Antibody variants against a CENP-V/GFA domain-containing protein

The target is a CENP-V/GFA domain-containing protein from Neisseriales.

Target sequence: MSSILHGGCLCGAVHYRVHGQPFHVTHCHCVSCRKASGAAFVTWFTVRLIELEWLGEKPLFYHSSTAALRGFCPHCGATLSYQHESDPDDIDLTAASLDMPDVLVPEFHIWWQDHISWGEPQQQAVLPVHARSRD

Starting antibody Fv, with heavy and light chains each numbered sequentially: VH: EVQLVESGGGLVQPGGSLRLSCAASGFTFSFFFMNWVRQAPGKGLEWVGQIESKGFGYTTHYAESVKGRFTISRDDSKNSLYLQMNSLKTEDTAVYYCARRSEYLQNGMDYWGQGTTVTVSS VL: DIVMTQTPLSLSVTPGQPASISCKSSQSLLFLGVFDGLNWVLQKPGQSPQRLIYEASERSSGVPDRFSGSGSGTDFTLKISRVEAEDVGVYYCMQTRKLITFGQGTKLEIK

This is the structural model for those sequences.
């Protein structure tokens, strides 16, 4: 039985369907991922490029280096994808852009040397938790 | 308005040197790759080289025909691109254009200057 | 180096007639399955070059819709549906996949 996953951006203009099993579910702490998303780290999952189908509008793709592309929604700015020439048949998608992200199990932290000292989940264990907005 | 204005062309003897400048205005210069492209009289366009933007680390690349003789540099505080040409040959005779390239690299060169003429002749 | 080959190198067209220019690259210009690094550049007589088409098929701002680009991988085409007098000049394909290389150019003239 094949797995089909759905995801998309905040505004709904860009969405996707994946026909395959994700792999390399990772938390990336690199400076480039942090600055591109505005998040302390980004959780990625990898699929084969041929298994991915963009629906609706196409993402806008930015060269974060001569060898790399970052895809995002041109309307709402949501970070969606990463591709690099070293793995030309693969694409990374943001786990948080999935409609049902809890089906993923993260496997690694990568680029830990660039992590923000307060951004790691175990560091946040001492903070108050609110089920919704504070107060 | 984007403007790119080349200058510094002229007549020079083989083996000589010449420095071209390109003054940029109307855009944030440091966000763009900058290129030199030349056109010999009656010939097609030939890429000379490129310098990357600040965000990409200012890396330079050159066509094989000019490696070791030409040096591309930029000064982002002056919005200026430069081409230092040494050991000039008659085959370097051309109109030299500067052109900008966005960091969306697939967009190619979206604006070109008017060119400056270099003549290498005895 | 990626070699770009244009055909024809010269083209004479009656006003109002279509024109077609072929460009072939020695290597695929498709980058990561996303876009082809292929541009079309026009140099009108006595003028600087100007970009017409990027990503094989995207028209630059201000370029009339009678110009269209198509193709992917190694084979690309620029079409002009109805040639006008202002379209005279030399058309270059240009690859941006690995540095920059131009085709030889195609000179378009009016009969």
């Amino acid at each position: 039985m094949s797995s089909i996953l759905h995801g998309g951006c905040l505004c709904g203009a860009v969405h996707y369907r994946v026909h395959g099993q994700p792999f390399h579910v990772t938390h990336c702490h690199c400076v480039s991922c942090r600055k591109a998303s505005g998040a302390a780290f980004v959780t990625w999952f990898t699929v084969r490029l041929i298994e991915l189908e963009w629906l609706g509008e196409k993402p806008l793709f930015y060269h974060s280096s001569t060898a790399a592309l970052r895809g995002f929604c041109p309307h709402c700015g949501a970070t969606l994808s990463y591709q690099h020439e070293s793995d030309p048949d693969d694409i990374d998608l943001t786990a948080a852009s999935l409609d049902m992200p809890d089906v993923l199990v993260p496997e690694f932290h990568i680029w830990w040397q660039d992590h923000i000292s307060w951004g790691e989940p175990q560091q946040q264990a001492v903070l108050p938790v609110h089920a919704r907005s504070r107060d | 308005e984007v403007q790119l204005v080349e200058s510094g062309g002229g007549l020079v003897q083989p083996g000589g040197s010449l420095r071209l400048s390109c003054a940029a205005s109307g855009f944030t210069f440091s966000f763009f790759f900058m290129n030199w492209v030349r056109q010999a009289p009656g010939k097609g366009l030939e890429w000379v080289g490129q310098i990357e933007s600040k965000g990409f680390g200012y890396t330079t690349h050159y066509a094989e025909s000019v490696k070791g003789r030409f040096t591309i540099s930029r000064d982002d505080s002056k919005n200026s691109l430069y081409l230092q040409m040494n050991s000039l040959k008659t085959e370097d005779t051309a109109v030299y254009y500067c052109a900008r390239r966005s960091e969306y690299l697939q967009n190619g060169m979206d604006y070109w200057g008017q060119g400056t003429t270099v003549t290498v002749s005895s | 180096d990626i070699v770009m080959t244009q055909t024809p190198l010269s083209l004479s067209v009656t006003p109002g007639q279509p024109a077609s220019i072929s460009c072939k690259s020695s290597q695929s210009l498709l980058f990561l399955g996303v876009f082809d690094g292929l541009n079309w550049v026009l140099q009108k007589p006595g003028q600087s070059p100007q970009r017409l088409i990027y990503e094989a098929s995207e028209r630059s701002s201000g370029v009339p819709d009678r110009f269209s680009g198509s193709g992917s991988g190694t084979d690309f085409t620029l079409k002009i549906s109805r040639v006008e007098a202002e379209d005279v000049g030399v058309y270059y394909c240009m690859q941006t996949r690995k540095l920059i290389t131009f085709g030889q150019g195609t000179k378009l003239e009016i009969k």

Every structure and every effect on binding described here comes from computation, and none has been measured.

What happens when heavy F56Y is combined with light L32R? Computed binding falls steeply, and the starting design remains the incumbent. Heavy Phe56 normally lies along target His63 to Thr66, while light Leu32 nestles among target Leu69, Gln83, His84, Glu85 and Pro88. The mutant cannot be placed reliably. A long, charged arginine may fit the leucine's niche poorly, though either swap could be responsible.

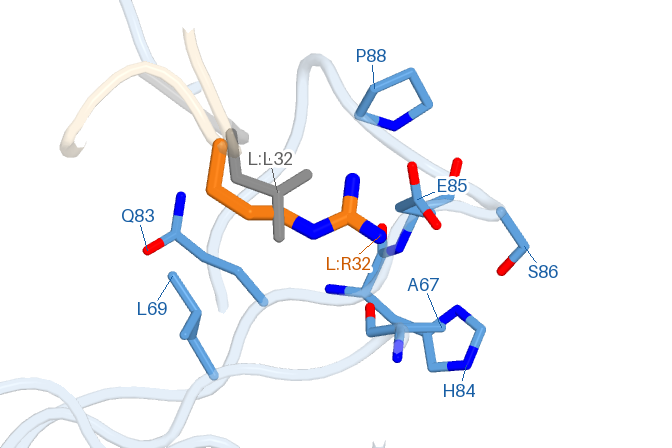
Light L32R laid onto the earlier pose, with the old side chain gray, the new one orange, and target residues including Leu69, Gln83 and Glu85 blue. Dashes in these pictures mark polar contacts in a single prediction; the description keeps to bonds found in a majority of the models.

How does heavy Y104G fare with light F35Y? This is a predicted gain, and the mutant becomes the incumbent. Glycine gives up the ring's packing against target Leu60, Phe61 and Tyr62, and heavy Glu103 lets go of target Tyr62. However, light Tyr35 keeps its contact with target Leu69 and adds a hydrogen bond to His63, while heavy Phe33 reaches target Thr66. The added hydroxyl plausibly outweighs the lost packing, but the swaps are not separated.

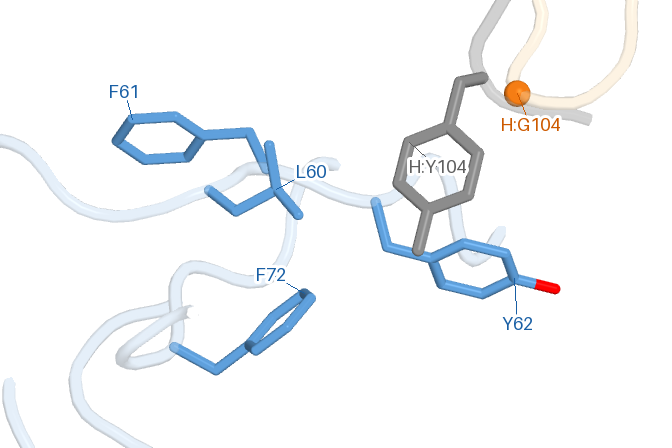
Heavy Y104G beside target Leu60, Phe61, Tyr62 and Phe72.

What if heavy G104Y returns the tyrosine, alongside light G33R? Computed binding goes up, and both swaps carry forward. The ring again covers target Leu60, Phe61 and Tyr62, and heavy Glu103 recovers its hydrogen bond. Light Arg33 rests against target Leu49, which glycine only grazed, and forms a salt bridge with target Asp89. Both the restored packing and the charge pairing may contribute.

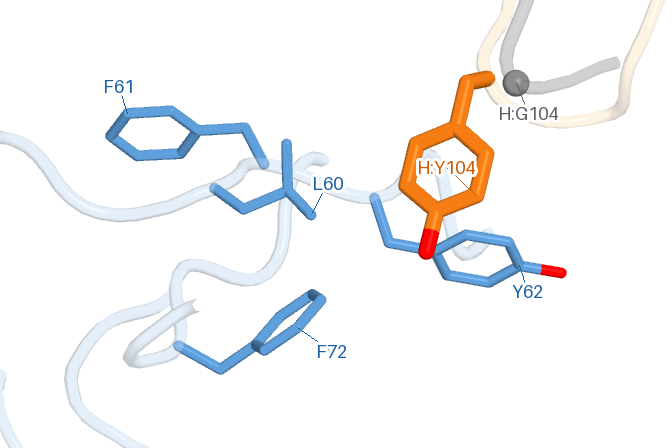
Heavy G104Y beside target Leu60, Phe61, Tyr62 and Phe72.

Where do heavy F56R and heavy Y104L lead? They bring a predicted loss, so the incumbent stays. Arginine trades broad ring packing for hydrogen bonds to target Tyr62 and the His63 backbone. Heavy Leu104 reaches only target Leu60, and heavy Glu103 loses its hold on target Tyr62. The new polar contacts apparently fail to repay the removal of two aromatic surfaces.

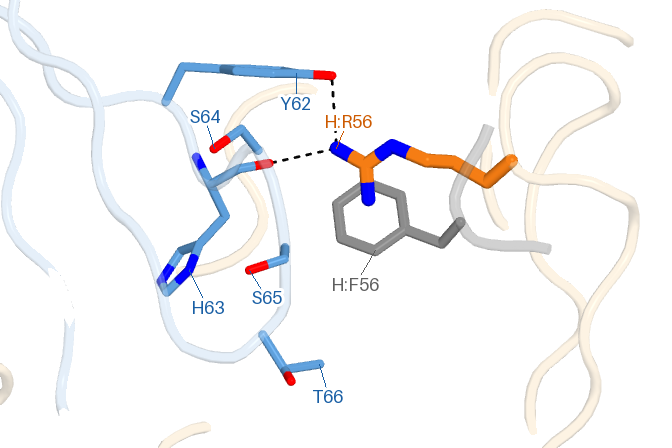
Heavy F56R along the target stretch from Tyr62 to Thr66.

What about light F31T together with light R33H? The predicted loss is large. In the incumbent, light Phe31 touches target His63, Ala67, Leu69 and Glu85, a span that threonine is probably too small to cover. Histidine, shorter than arginine and mostly neutral, is also a less likely partner for target Asp89. These are inferences, since the mutant has no dependable modelled position.

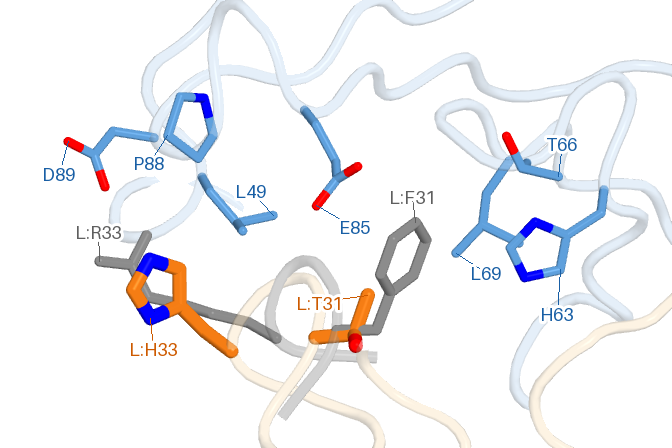
Light F31T and R33H overlaid on the earlier pose, near target Leu49, His63, Leu69 and Asp89.

Which way does heavy L105N with light L32H move the design? Computed binding goes sharply down. The original heavy leucine leans on target His63 and Thr66, and the light one fills the niche beside target Gln83. No convincing arrangement emerges for the mutant, but replacing two nonpolar side chains with polar ones may make these surfaces costlier to bury.

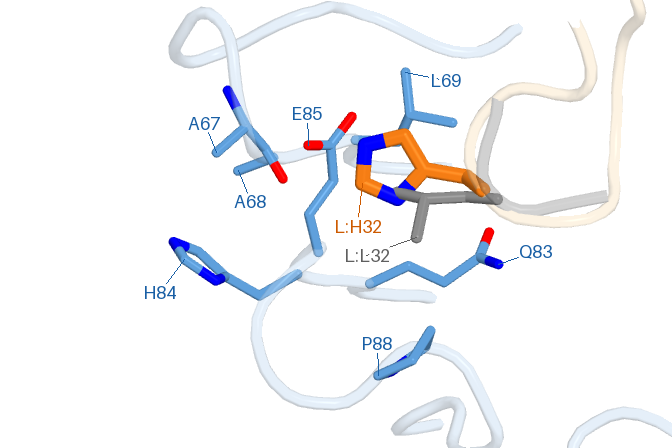
Light L32H among target Leu69, Gln83, His84, Glu85 and Pro88.

What follows from heavy Q106M and light R33S? A large predicted loss follows, with the binding geometry left uncertain. Heavy Gln106 hydrogen-bonds to the backbone of target Phe61, which methionine's side chain cannot do in the same way. Serine has neither the charge nor the reach that arginine offers target Asp89. Each swap thus probably removes a polar link.

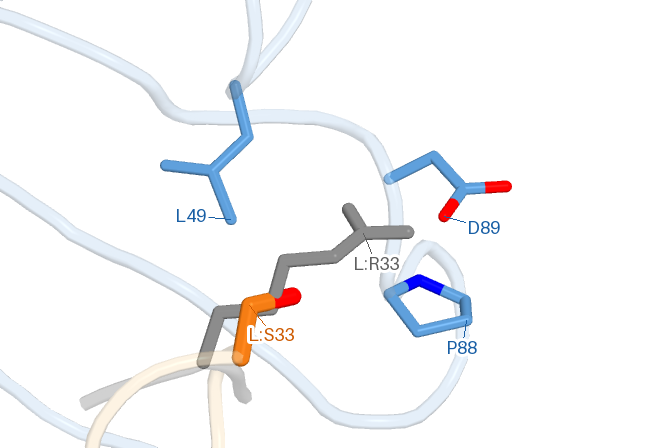
Light R33S superimposed on the earlier pose, with target Leu49, Pro88 and Asp89.

How do two neighbouring leucines, light V34L and light Y35L, compare with the incumbent? They lower computed binding greatly. Valine touches both target Phe61 and Leu69, whereas light Leu34 keeps only Phe61. Light Leu35 contacts both of those target residues but cannot make the tyrosine's hydrogen bond to target His63. Hydrophobicity alone seems insufficient here.

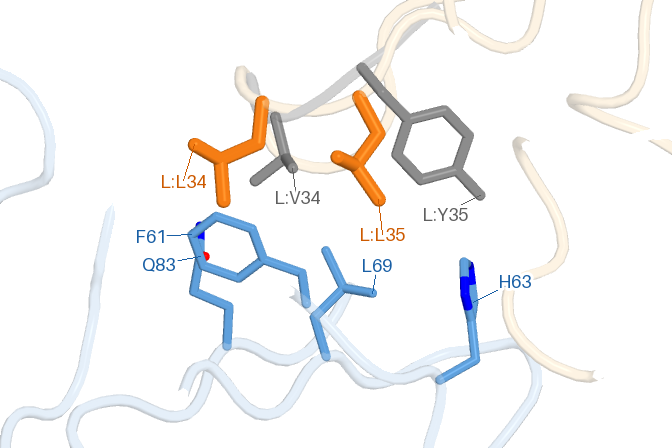
Light V34L and Y35L with target Phe61, His63, Leu69 and Gln83.

Suppose light L32Q is paired with light R33F: what then? The result is a large predicted loss, and the mutant finds no trustworthy placement. Glutamine puts a polar amide where leucine met target Leu69 and Pro88. Phenylalanine might still cover target Leu49, but it has no charge to pair with Asp89.

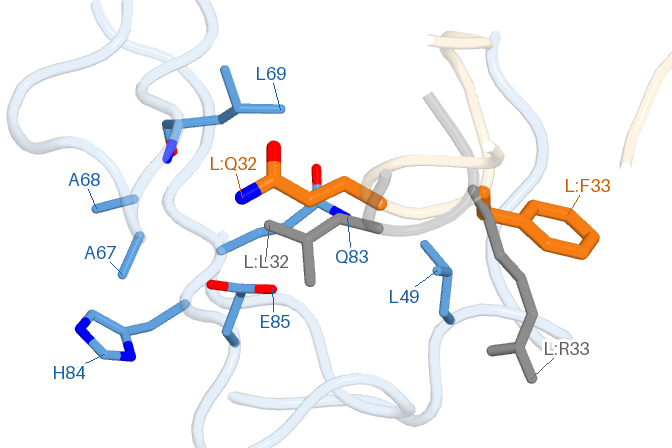
Light L32Q and R33F laid onto the earlier pose, near target Leu49, Leu69, Gln83 and Glu85.

What comes of heavy E103M with light L32N? Computed binding drops far below the incumbent's. Methionine lacks the carboxylate that glutamate offers target Tyr62, and asparagine, although close to leucine in size, brings polarity to the niche by target Pro88. The new contacts cannot be read reliably, but the recurring losses cast suspicion on replacing light Leu32.

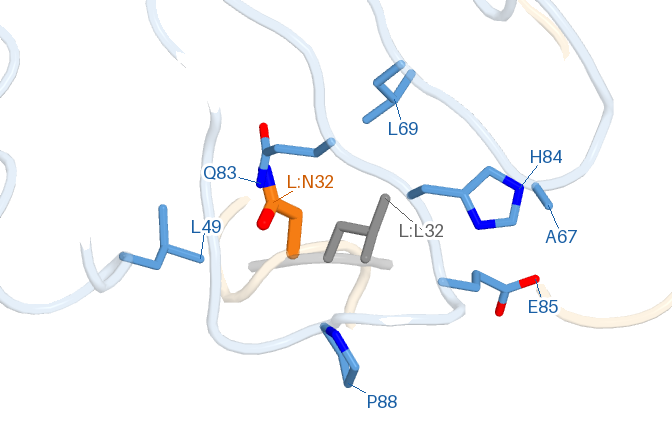
Light L32N overlaid on the earlier pose, among target Leu69, Gln83, Glu85 and Pro88.

What if both swaps stay hydrophobic, as in heavy L105I and light V34F? Again the predicted loss is large, and the complex is poorly defined. Isoleucine branches nearer the backbone, which may disturb the fit against target His63 and Thr66. Phenylalanine may be too bulky for valine's place against target Phe61 and Leu69.

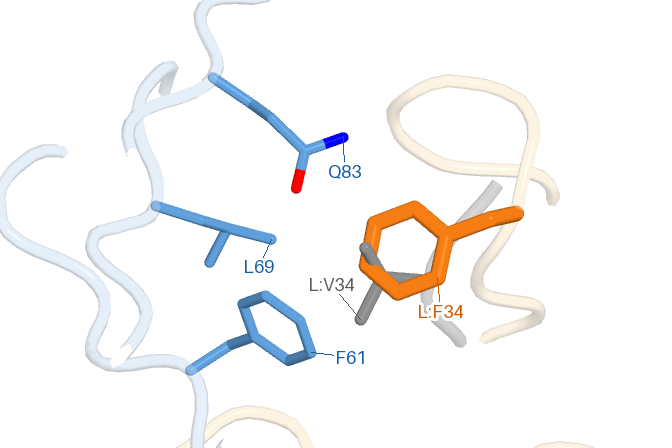
Light V34F beside target Phe61, Leu69 and Gln83.

How does heavy F56R behave in the company of light Y35L? Computed binding goes down markedly. The swaps remove the ring lying along target His63 to Thr66 and the hydroxyl available to His63, and no clear binding mode remains. Each has now appeared in two losing mutants, which suggests, without isolating either, that the aromatic residues suit these sites.

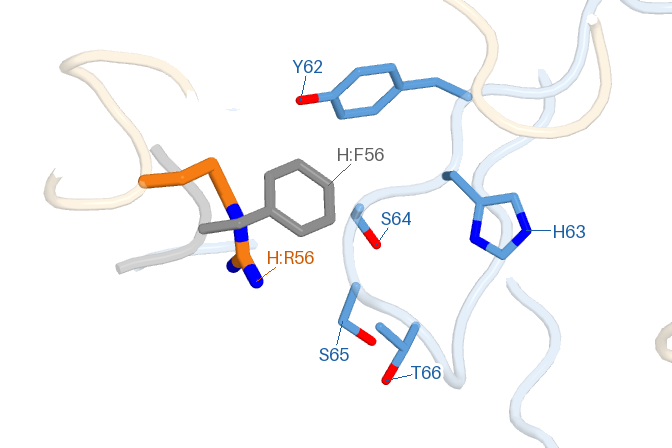
Heavy F56R near target Tyr62, His63, Ser64, Ser65 and Thr66.

What do heavy Y104F and light V34L do together? They produce a large predicted loss. Heavy Phe104 preserves the packing against target Leu60, Phe61 and Tyr62, while light Leu34 once more misses target Leu69. That points toward valine's compact shape, although the missing tyrosine hydroxyl may matter too, and so modest a contact change does not fully explain the drop.

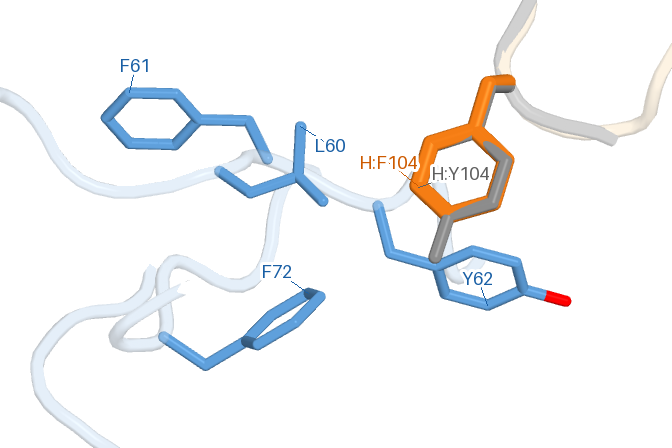
Heavy Y104F with target Leu60, Phe61, Tyr62 and Phe72.

What is the effect of heavy Y104P plus heavy L105S? Computed binding goes down. Proline only brushes target Tyr62, and serine makes no lasting contact where leucine met target His63 and Thr66. Heavy Glu103 also disengages from target Tyr62. Heavy Gln106 gains contact with target His63, apparently too little to replace two larger side chains.

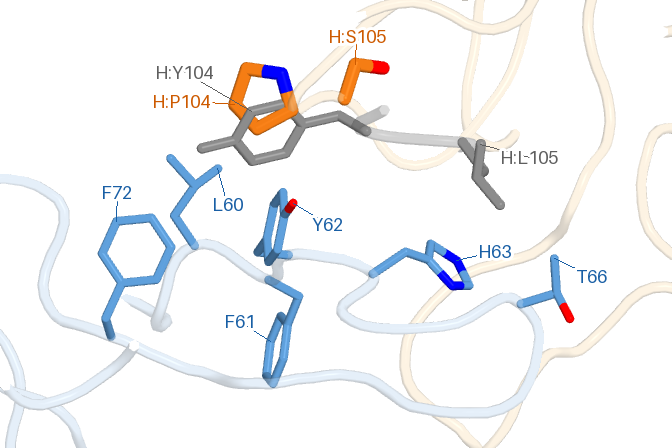
Heavy Y104P and L105S near target Leu60, Phe61, Tyr62, His63 and Thr66.

Where does heavy E103G with light L32T land? It registers a predicted loss. Glycine gives up the hydrogen bond to target Tyr62. Threonine retains the backbone hydrogen bond to target Gln83 and packing against Gln83 and Glu85, but loses Leu69, His84 and Pro88, suggesting an underfilled niche. Heavy Phe56 and Leu105 also slip away from target Thr66.

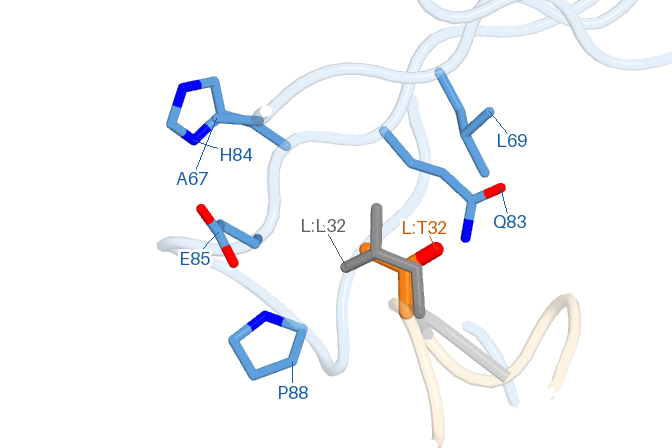
Light L32T among target Leu69, Gln83, His84, Glu85 and Pro88.

And what of heavy E103L with light G37A? Computed binding goes up, making this mutant the incumbent. The contacts do not explain why. Heavy Leu103 merely skims target Tyr62, without glutamate's hydrogen bond, light Ala37 has no persistent target contact, and heavy Phe56 and Leu105 shed some packing. Alanine might steady its loop, or leucine might avoid the cost of partly burying a charge.

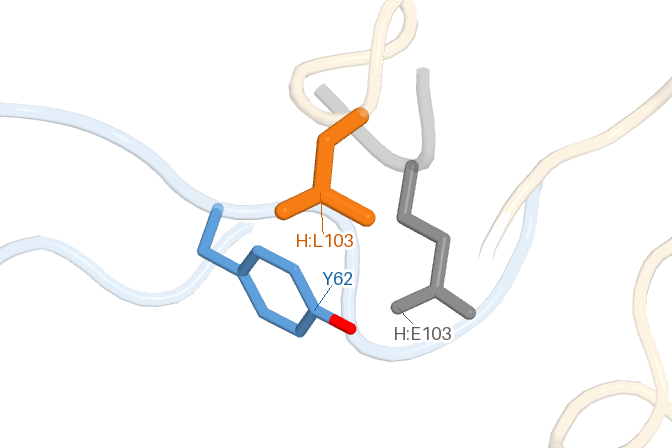
Heavy E103L next to target Tyr62.

How does this incumbent respond to heavy L103P and heavy L105S? It shows a predicted loss, and neither swap is kept. Proline lies against target Tyr62, and the two new residues make backbone-to-backbone hydrogen bonds with target His63 and Phe61, respectively. Yet heavy Tyr104 loses its packing on target Phe61, and heavy Gln106 loses its bond to that residue's backbone. The added contacts seem worth less than those displaced.

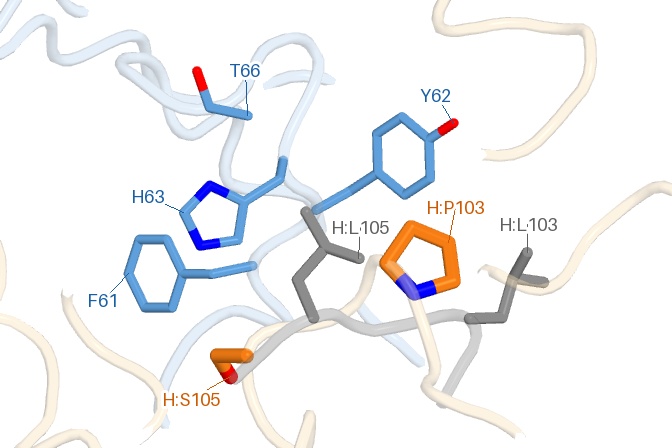
Heavy L103P and L105S with target Phe61, Tyr62, His63 and Thr66.

The best design overall carries heavy E103L and light G33R, F35Y and G37A. It shows a large predicted gain over the start, with moderate confidence in the modelled interface.

Final sequence: VH: EVQLVESGGGLVQPGGSLRLSCAASGFTFSFFFMNWVRQAPGKGLEWVGQIESKGFGYTTHYAESVKGRFTISRDDSKNSLYLQMNSLKTEDTAVYYCARRSLYLQNGMDYWGQGTTVTVSS VL: DIVMTQTPLSLSVTPGQPASISCKSSQSLLFLRVYDALNWVLQKPGQSPQRLIYEASERSSGVPDRFSGSGSGTDFTLKISRVEAEDVGVYYCMQTRKLITFGQGTKLEIK

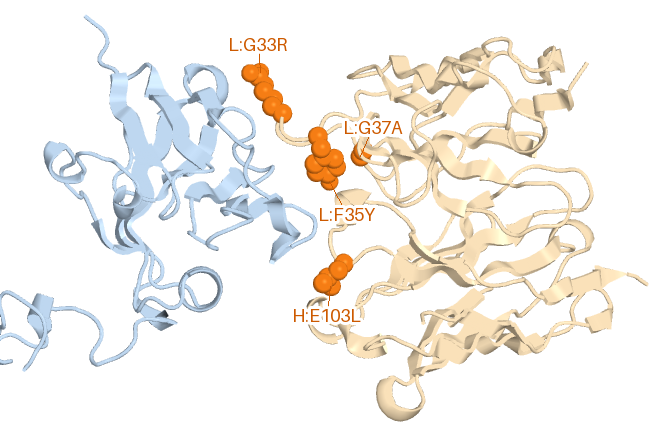
The final complex, with the target pale blue, the binder pale orange and side chains that differ from the start as orange spheres.

What, then, does this target want from a binder? On the heavy chain, the predictions favor Tyr104 spread over target Leu60, Phe61, Tyr62 and Phe72, Phe56 against target Ser64 and Ser65, Leu105 on target His63, and Gln106 bonding to the target Phe61 backbone. The hydrogen bond from heavy position 103 is dispensable, at least with leucine there and alanine at light position 37.

On the light chain, they favor Phe31 and a compact Val34 around target Leu69, a nonpolar Leu32 beside target Gln83 and Pro88, and Tyr35 hydrogen-bonding to target His63. Light Arg33 rests on target Leu49, though its salt bridge to Asp89 is not evident in the final model. Light Arg97 pairs with target Glu85 but is never varied.

The predictions disfavor polar replacements for light Leu32, larger side chains at light position 34, and trading the rings at heavy position 56 or light positions 31 and 35 for nonaromatic residues. Because every mutant carries two swaps, these preferences are firmest where they recur with different partners, as at light Leu32 and Val34.